Target, an ester cyclase from Chloroflexota: MPDNNEHRKRLAQLAAELTAAWNAHDPQAAAALCAQDYEGENVGEAAPHRGPAGMAASVAAYLRAFPDLHFTVDDVVIEGERVVQVWRAHATHCGPLLNIPASGRSVQVRGASLLTFRDGKLWRALYIWDVAGVLRAIGLLPEL

Starting nanobody (numbered sequentially along the chain, as is the target): EVQLVESGGGLVQAGGSLRLSCVASGITLDGNVVAWYRQPPGNERDWVATIPDTITFSADSVKGRFTVSRDNAKNTLYLQMNSLEPEDTATYYCWDEKENIWGQGTLVTVSS

All structures and binding changes here are computational predictions, not measurements.

## Step 1: T54->D

Q: I am considering the T54->D variant, in CDR2. Is it predicted to bind better or worse than the starting design?

A: Better; predicted binding improves. Neither the threonine nor the aspartate holds a steady contact with the target. Elsewhere, binder E97 gains packing against target R50, while binder Y37 loses its packing against target A53. The added negative charge might suit a site bearing the target's R50 and R64, but the contacts do not explain the gain. The variant becomes the incumbent, the best design so far and the base for the next mutation.

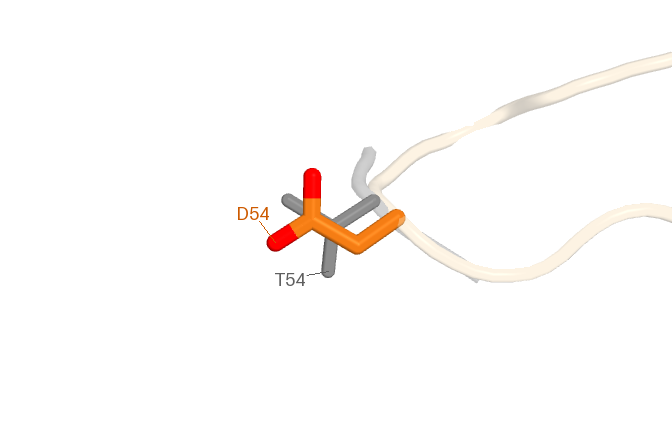
T54->D, with no target residue near enough to draw; in all close-ups the old side chain is gray, the new one orange and target residues blue. The close-ups each come from a single predicted structure, whose polar contacts are dashed; the text counts only contacts that most of the models share.

## Step 2: F57->E

Q: Does F57->E, in CDR2, weaken predicted binding?

A: Yes, severely. Binder F57 lies against target P27, Q28, A56 and A60, a largely nonpolar patch formed by helical residues. With glutamate, the binder has no reliable modelled placement. A carboxylate is costly to take out of water, and this patch offers no positive charge in return, which probably accounts for the loss. F57 stays.

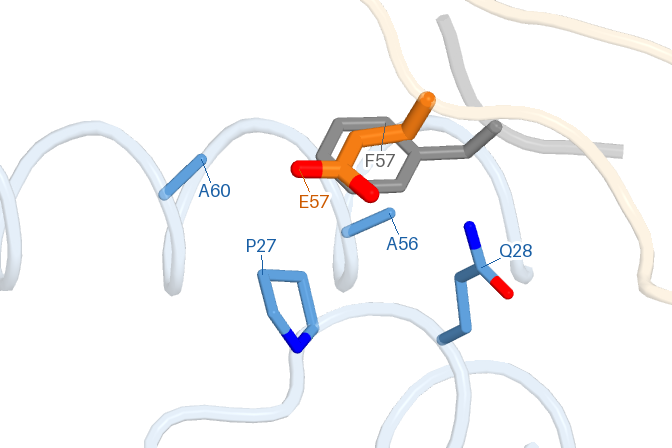
F57->E beside target P27, Q28, A56 and A60.

## Step 3: N100->E

Q: How does N100->E, in CDR3, compare with the incumbent?

A: It probably matches the incumbent in predicted binding. Binder N100 rests against R50 in a target loop, and glutamate keeps that contact while adding a salt bridge to the same arginine. Such a pair can be worth little if water already satisfies both charges, which may be the case here. The mutation is not kept.

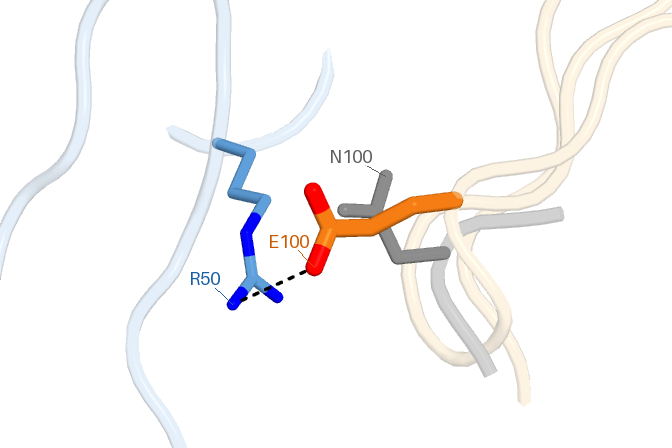
N100->E beside target R50.

## Step 4: E97->V

Q: Suppose I order the E97->V variant, in CDR3. Should I expect better or worse binding than the incumbent's?

A: Much worse; predicted binding drops sharply. Binder E97 packs against target H49 and R50 and hydrogen-bonds to the backbone of R50. Valine is shorter and its side chain cannot hydrogen-bond, and the variant's position on the target becomes uncertain. The glutamate seems to anchor CDR3 to this loop, and it is retained.

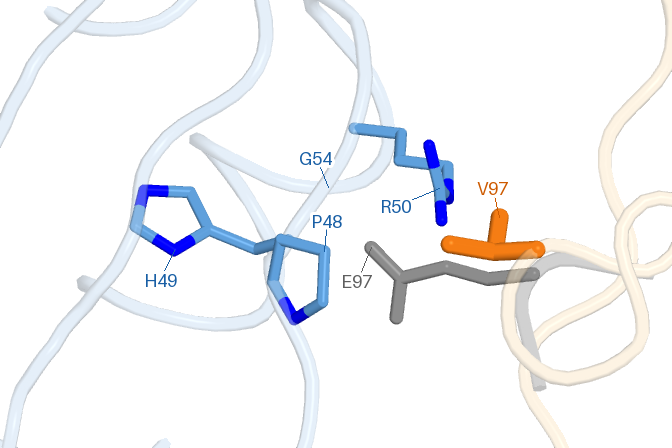
E97->V, with the variant laid onto the earlier design's pose, near target P48, H49, R50 and G54.

## Step 5: F57->T

Q: Is F57->T, in CDR2, expected to weaken binding?

A: Yes, by a wide margin. Threonine replaces the ring that covers target P27, Q28, A56 and A60 with a small side chain carrying a hydroxyl, and no dependable complex emerges. Like glutamate, it brings a polar group to a mostly nonpolar patch. It also removes bulk, and this step alone cannot separate the two effects. The incumbent is unchanged.

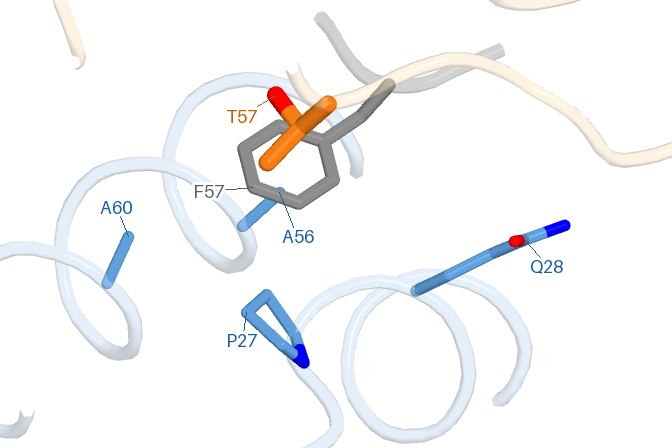
F57->T beside target P27, Q28, A56 and A60.

## Step 6: F57->V

Q: How does F57->V, in CDR2, measure up against the incumbent?

A: It is predicted to outperform the incumbent. Valine keeps the packing on target P27 and Q28 but gives up A56 and A60. The surrounding contacts shift too: binder P52 reaches target A60, binder Y37 regains target A53, and target Q28 exchanges a hydrogen bond with the backbone of binder S58 for one with binder D60.

Valine and threonine have nearly the same shape, so their opposite outcomes point to polarity as threonine's problem. A compact nonpolar side chain may also let its neighbours settle more closely than the ring does. The incumbent now carries T54->D/F57->V.

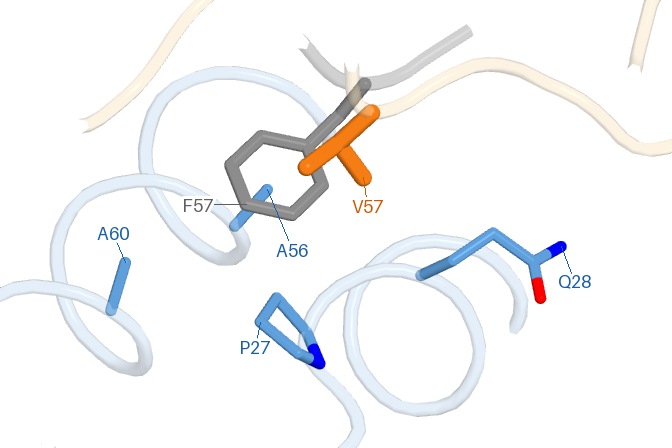
F57->V beside target P27, Q28, A56 and A60.

## Step 7: E97->L

Q: I am weighing the E97->L variant, in CDR3. Is its predicted binding better or worse than the incumbent's?

A: Far worse; modelled binding falls steeply. Leucine comes closer than valine to glutamate's length, yet the model again cannot place the binder with confidence. Both substitutions remove the carboxylate, which suggests that nonpolar bulk against target H49 and R50 cannot replace the charge and the hydrogen bond to the R50 backbone. E97 stays.

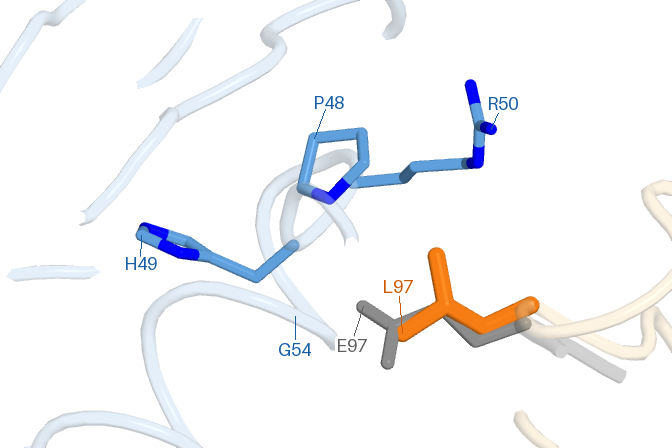
E97->L, with the variant laid onto the earlier design's pose, near target P48, H49, R50 and G54.

## Step 8: A35->S

Q: Does A35->S, in CDR1, weaken binding in the model?

A: Yes, greatly. Binder A35 only grazes target A53, yet serine leaves the binder without a convincing placement. So light a contact does not explain so large a loss. One possibility is that the hydroxyl sits unpartnered in a tight nonpolar space, since binder Y37, W47 and W95 also gather around target A53. The alanine is kept.

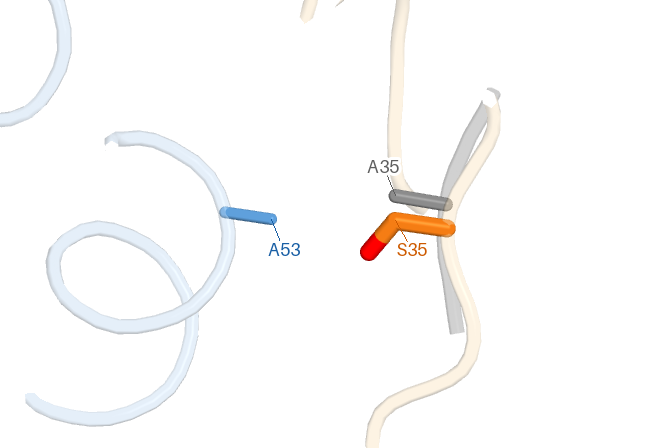
A35->S beside target A53.

## Step 9: P52->Y

Q: How does the binder mutation P52->Y, in CDR2, fare against the incumbent?

A: It probably outperforms the incumbent in predicted binding. The proline packs on target A57 and A60, whereas tyrosine lies on A57 and A61, along the same helix.

The framework contacts also rearrange. Binder Y37 gains a hydrogen bond to the backbone of target A53, the backbone hydrogen bond to target Q36 passes from binder W47 to R45, and W47 packs against target Q28. Binder D60 loses its hydrogen bond to Q28. The gain could come from the ring covering small alanines or from freeing the backbone of proline's constraint. The incumbent becomes T54->D/F57->V/P52->Y.

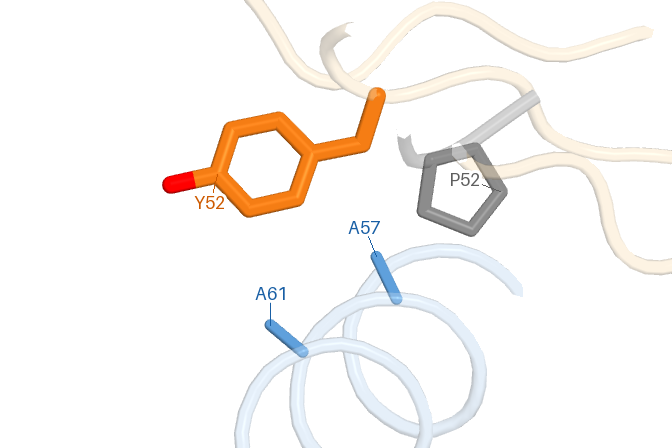
P52->Y, with the old binder laid onto the new pose, beside target A57 and A61.

## Step 10: Y52->T

Q: If I order the Y52->T variant, in CDR2, should I expect it to bind better or worse than the incumbent?

A: Neither; predicted binding is about the same. Threonine keeps the contact with target A57 and loses A61, while binder T50 gains packing on A57. Either that new contact compensates or the ring contributes little. Y52 remains in the incumbent.

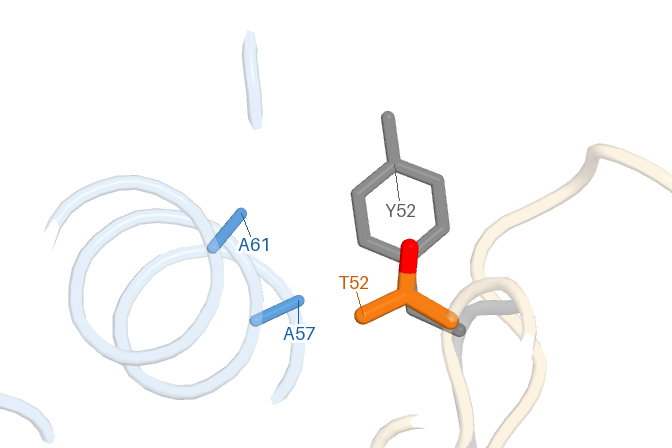
Y52->T beside target A57 and A61.

## Step 11: Y52->D

Q: Does Y52->D, in CDR2, weaken predicted binding?

A: No, it looks essentially unaffected. Aspartate loses target A61 and only brushes A57, with no new contact elsewhere to compensate. Tyrosine's packing therefore seems dispensable, and the gain in step 9 more likely comes from removing proline. Binder position 52 also accepts a negative charge, which position 57 does not. The incumbent stands.

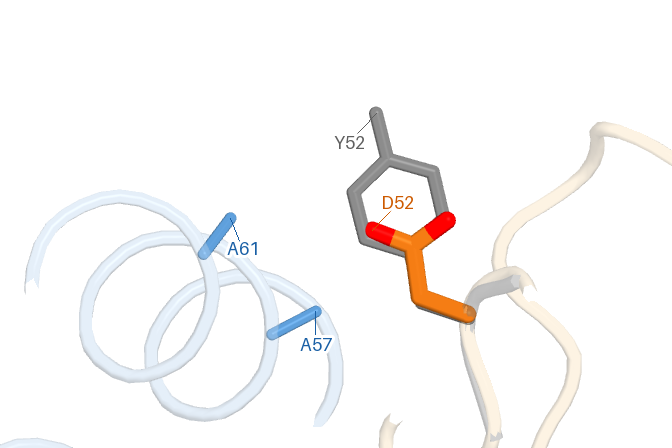
Y52->D beside target A57 and A61.

## Step 12: V33->I

Q: What does V33->I, in CDR1, do relative to the incumbent?

A: It probably matches the incumbent's computed binding. Valine and isoleucine both pack on target A57, but with isoleucine, binder Y52 loses its own contact with that alanine. The extra carbon may simply take over surface that is already covered. V33 is kept.

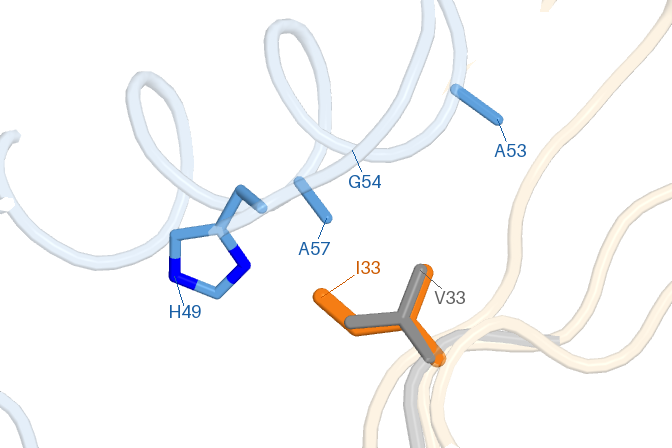
V33->I near target H49, A53, G54 and A57.

## Step 13: S58->G

Q: I am thinking of ordering the S58->G variant, in CDR2. Is it predicted to bind better or worse than the incumbent?

A: Neither; it comes out about level. In the incumbent, binder S58 again hydrogen-bonds to target Q28 through its backbone, and glycine makes the same bond. A main-chain interaction can survive removal of the side chain, which probably explains the tolerance. The mutation is not carried forward.

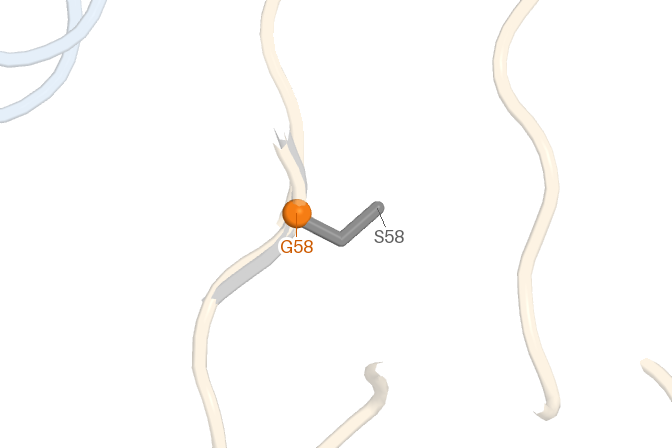
S58->G, with no target residue near enough to draw.

## Step 14: V57->M

Q: Is V57->M, in CDR2, predicted to weaken binding?

A: Yes, it is. Binder V57 now packs on target P27, Q28 and A56. Methionine instead lies along target A56, A57 and A60, leaving P27 and Q28 behind. Binder I55 also loses target A61, and binder D60 loses its packing on Q28.

The long side chain appears to disturb its neighbours, though the predicted penalty is milder than for the polar replacements. Taken together, the variants suggest that this position needs a nonpolar side chain and does best with a compact one. V57 stays.

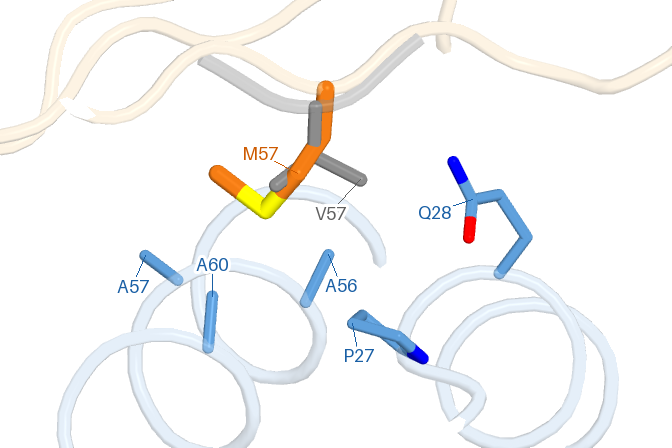
V57->M beside target P27, Q28, A56, A57 and A60.

## Step 15: Y52->S

Q: Where does Y52->S, in CDR2, stand against the incumbent?

A: It is predicted to match the incumbent. Serine gives up target A61 and makes only glancing contact with A57. Threonine, aspartate and serine all perform about as well as tyrosine, strengthening the inference that proline's departure matters more than what replaces it. The incumbent is unchanged.

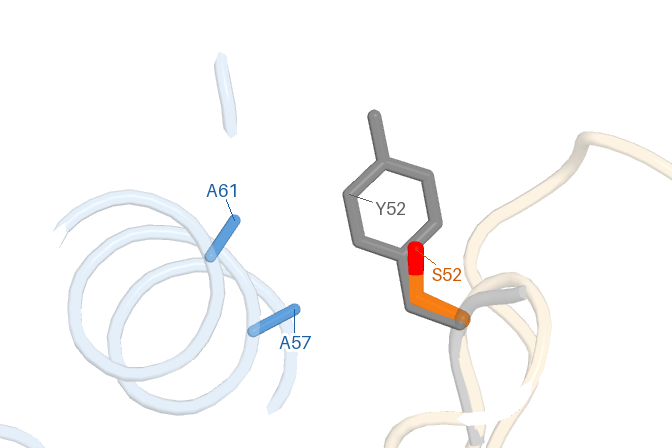
Y52->S beside target A57 and A61.

## The final design

The best design carries T54->D/F57->V/P52->Y: EVQLVESGGGLVQAGGSLRLSCVASGITLDGNVVAWYRQPPGNERDWVATIYDDITVSADSVKGRFTVSRDNAKNTLYLQMNSLEPEDTATYYCWDEKENIWGQGTLVTVSS

It is predicted to bind far better than the starting nanobody, and its interface is modelled with confidence. In this complex, binder D54 forms a salt bridge with target R64, a role that binder D53 plays in the starting design. That bridge is absent in step 1, so it cannot be assumed to explain the gain there.

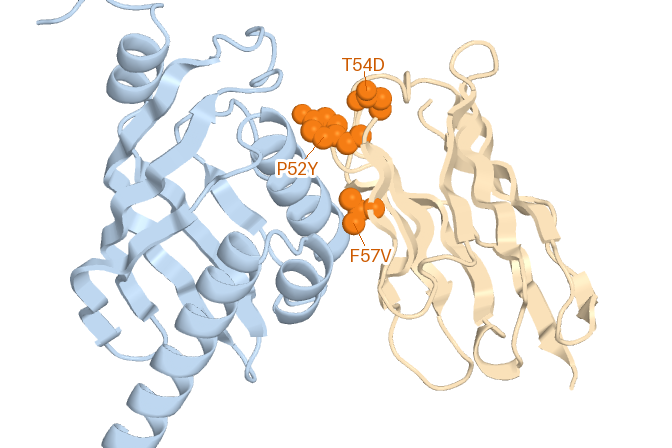
The whole final complex, with the target pale blue, the binder pale orange and the side chains that differ from the start as orange spheres.

## What this target wants from a binder

The predictions favor nonpolar cover for the target's alanine-rich helix and polar partners at its edges. Binder Y37, W47 and W95 surround target A53, V33 meets A57, and I55 lies on A60, A61 and R64. Of these, only V33 is varied, so the roles of the others rest on modelled contacts alone.

The most demanding binder positions tested are 57, 97 and 35. At 57, facing target P27, Q28 and A56, the predictions favor compact, nonpolar valine over phenylalanine or methionine, and strongly disfavor threonine and glutamate. At 97 they favor glutamate, which hydrogen-bonds to target H49 and the R50 backbone in the final complex; valine and leucine should be avoided. At 35 they strongly favor alanine over serine.

In CDR2, the predictions also favor aspartate over threonine at 54 and replacing proline at 52, where large, small and charged side chains all serve. Isoleucine at 33, glycine at 58 and an added salt bridge from position 100 are tolerated but bring no clear predicted benefit.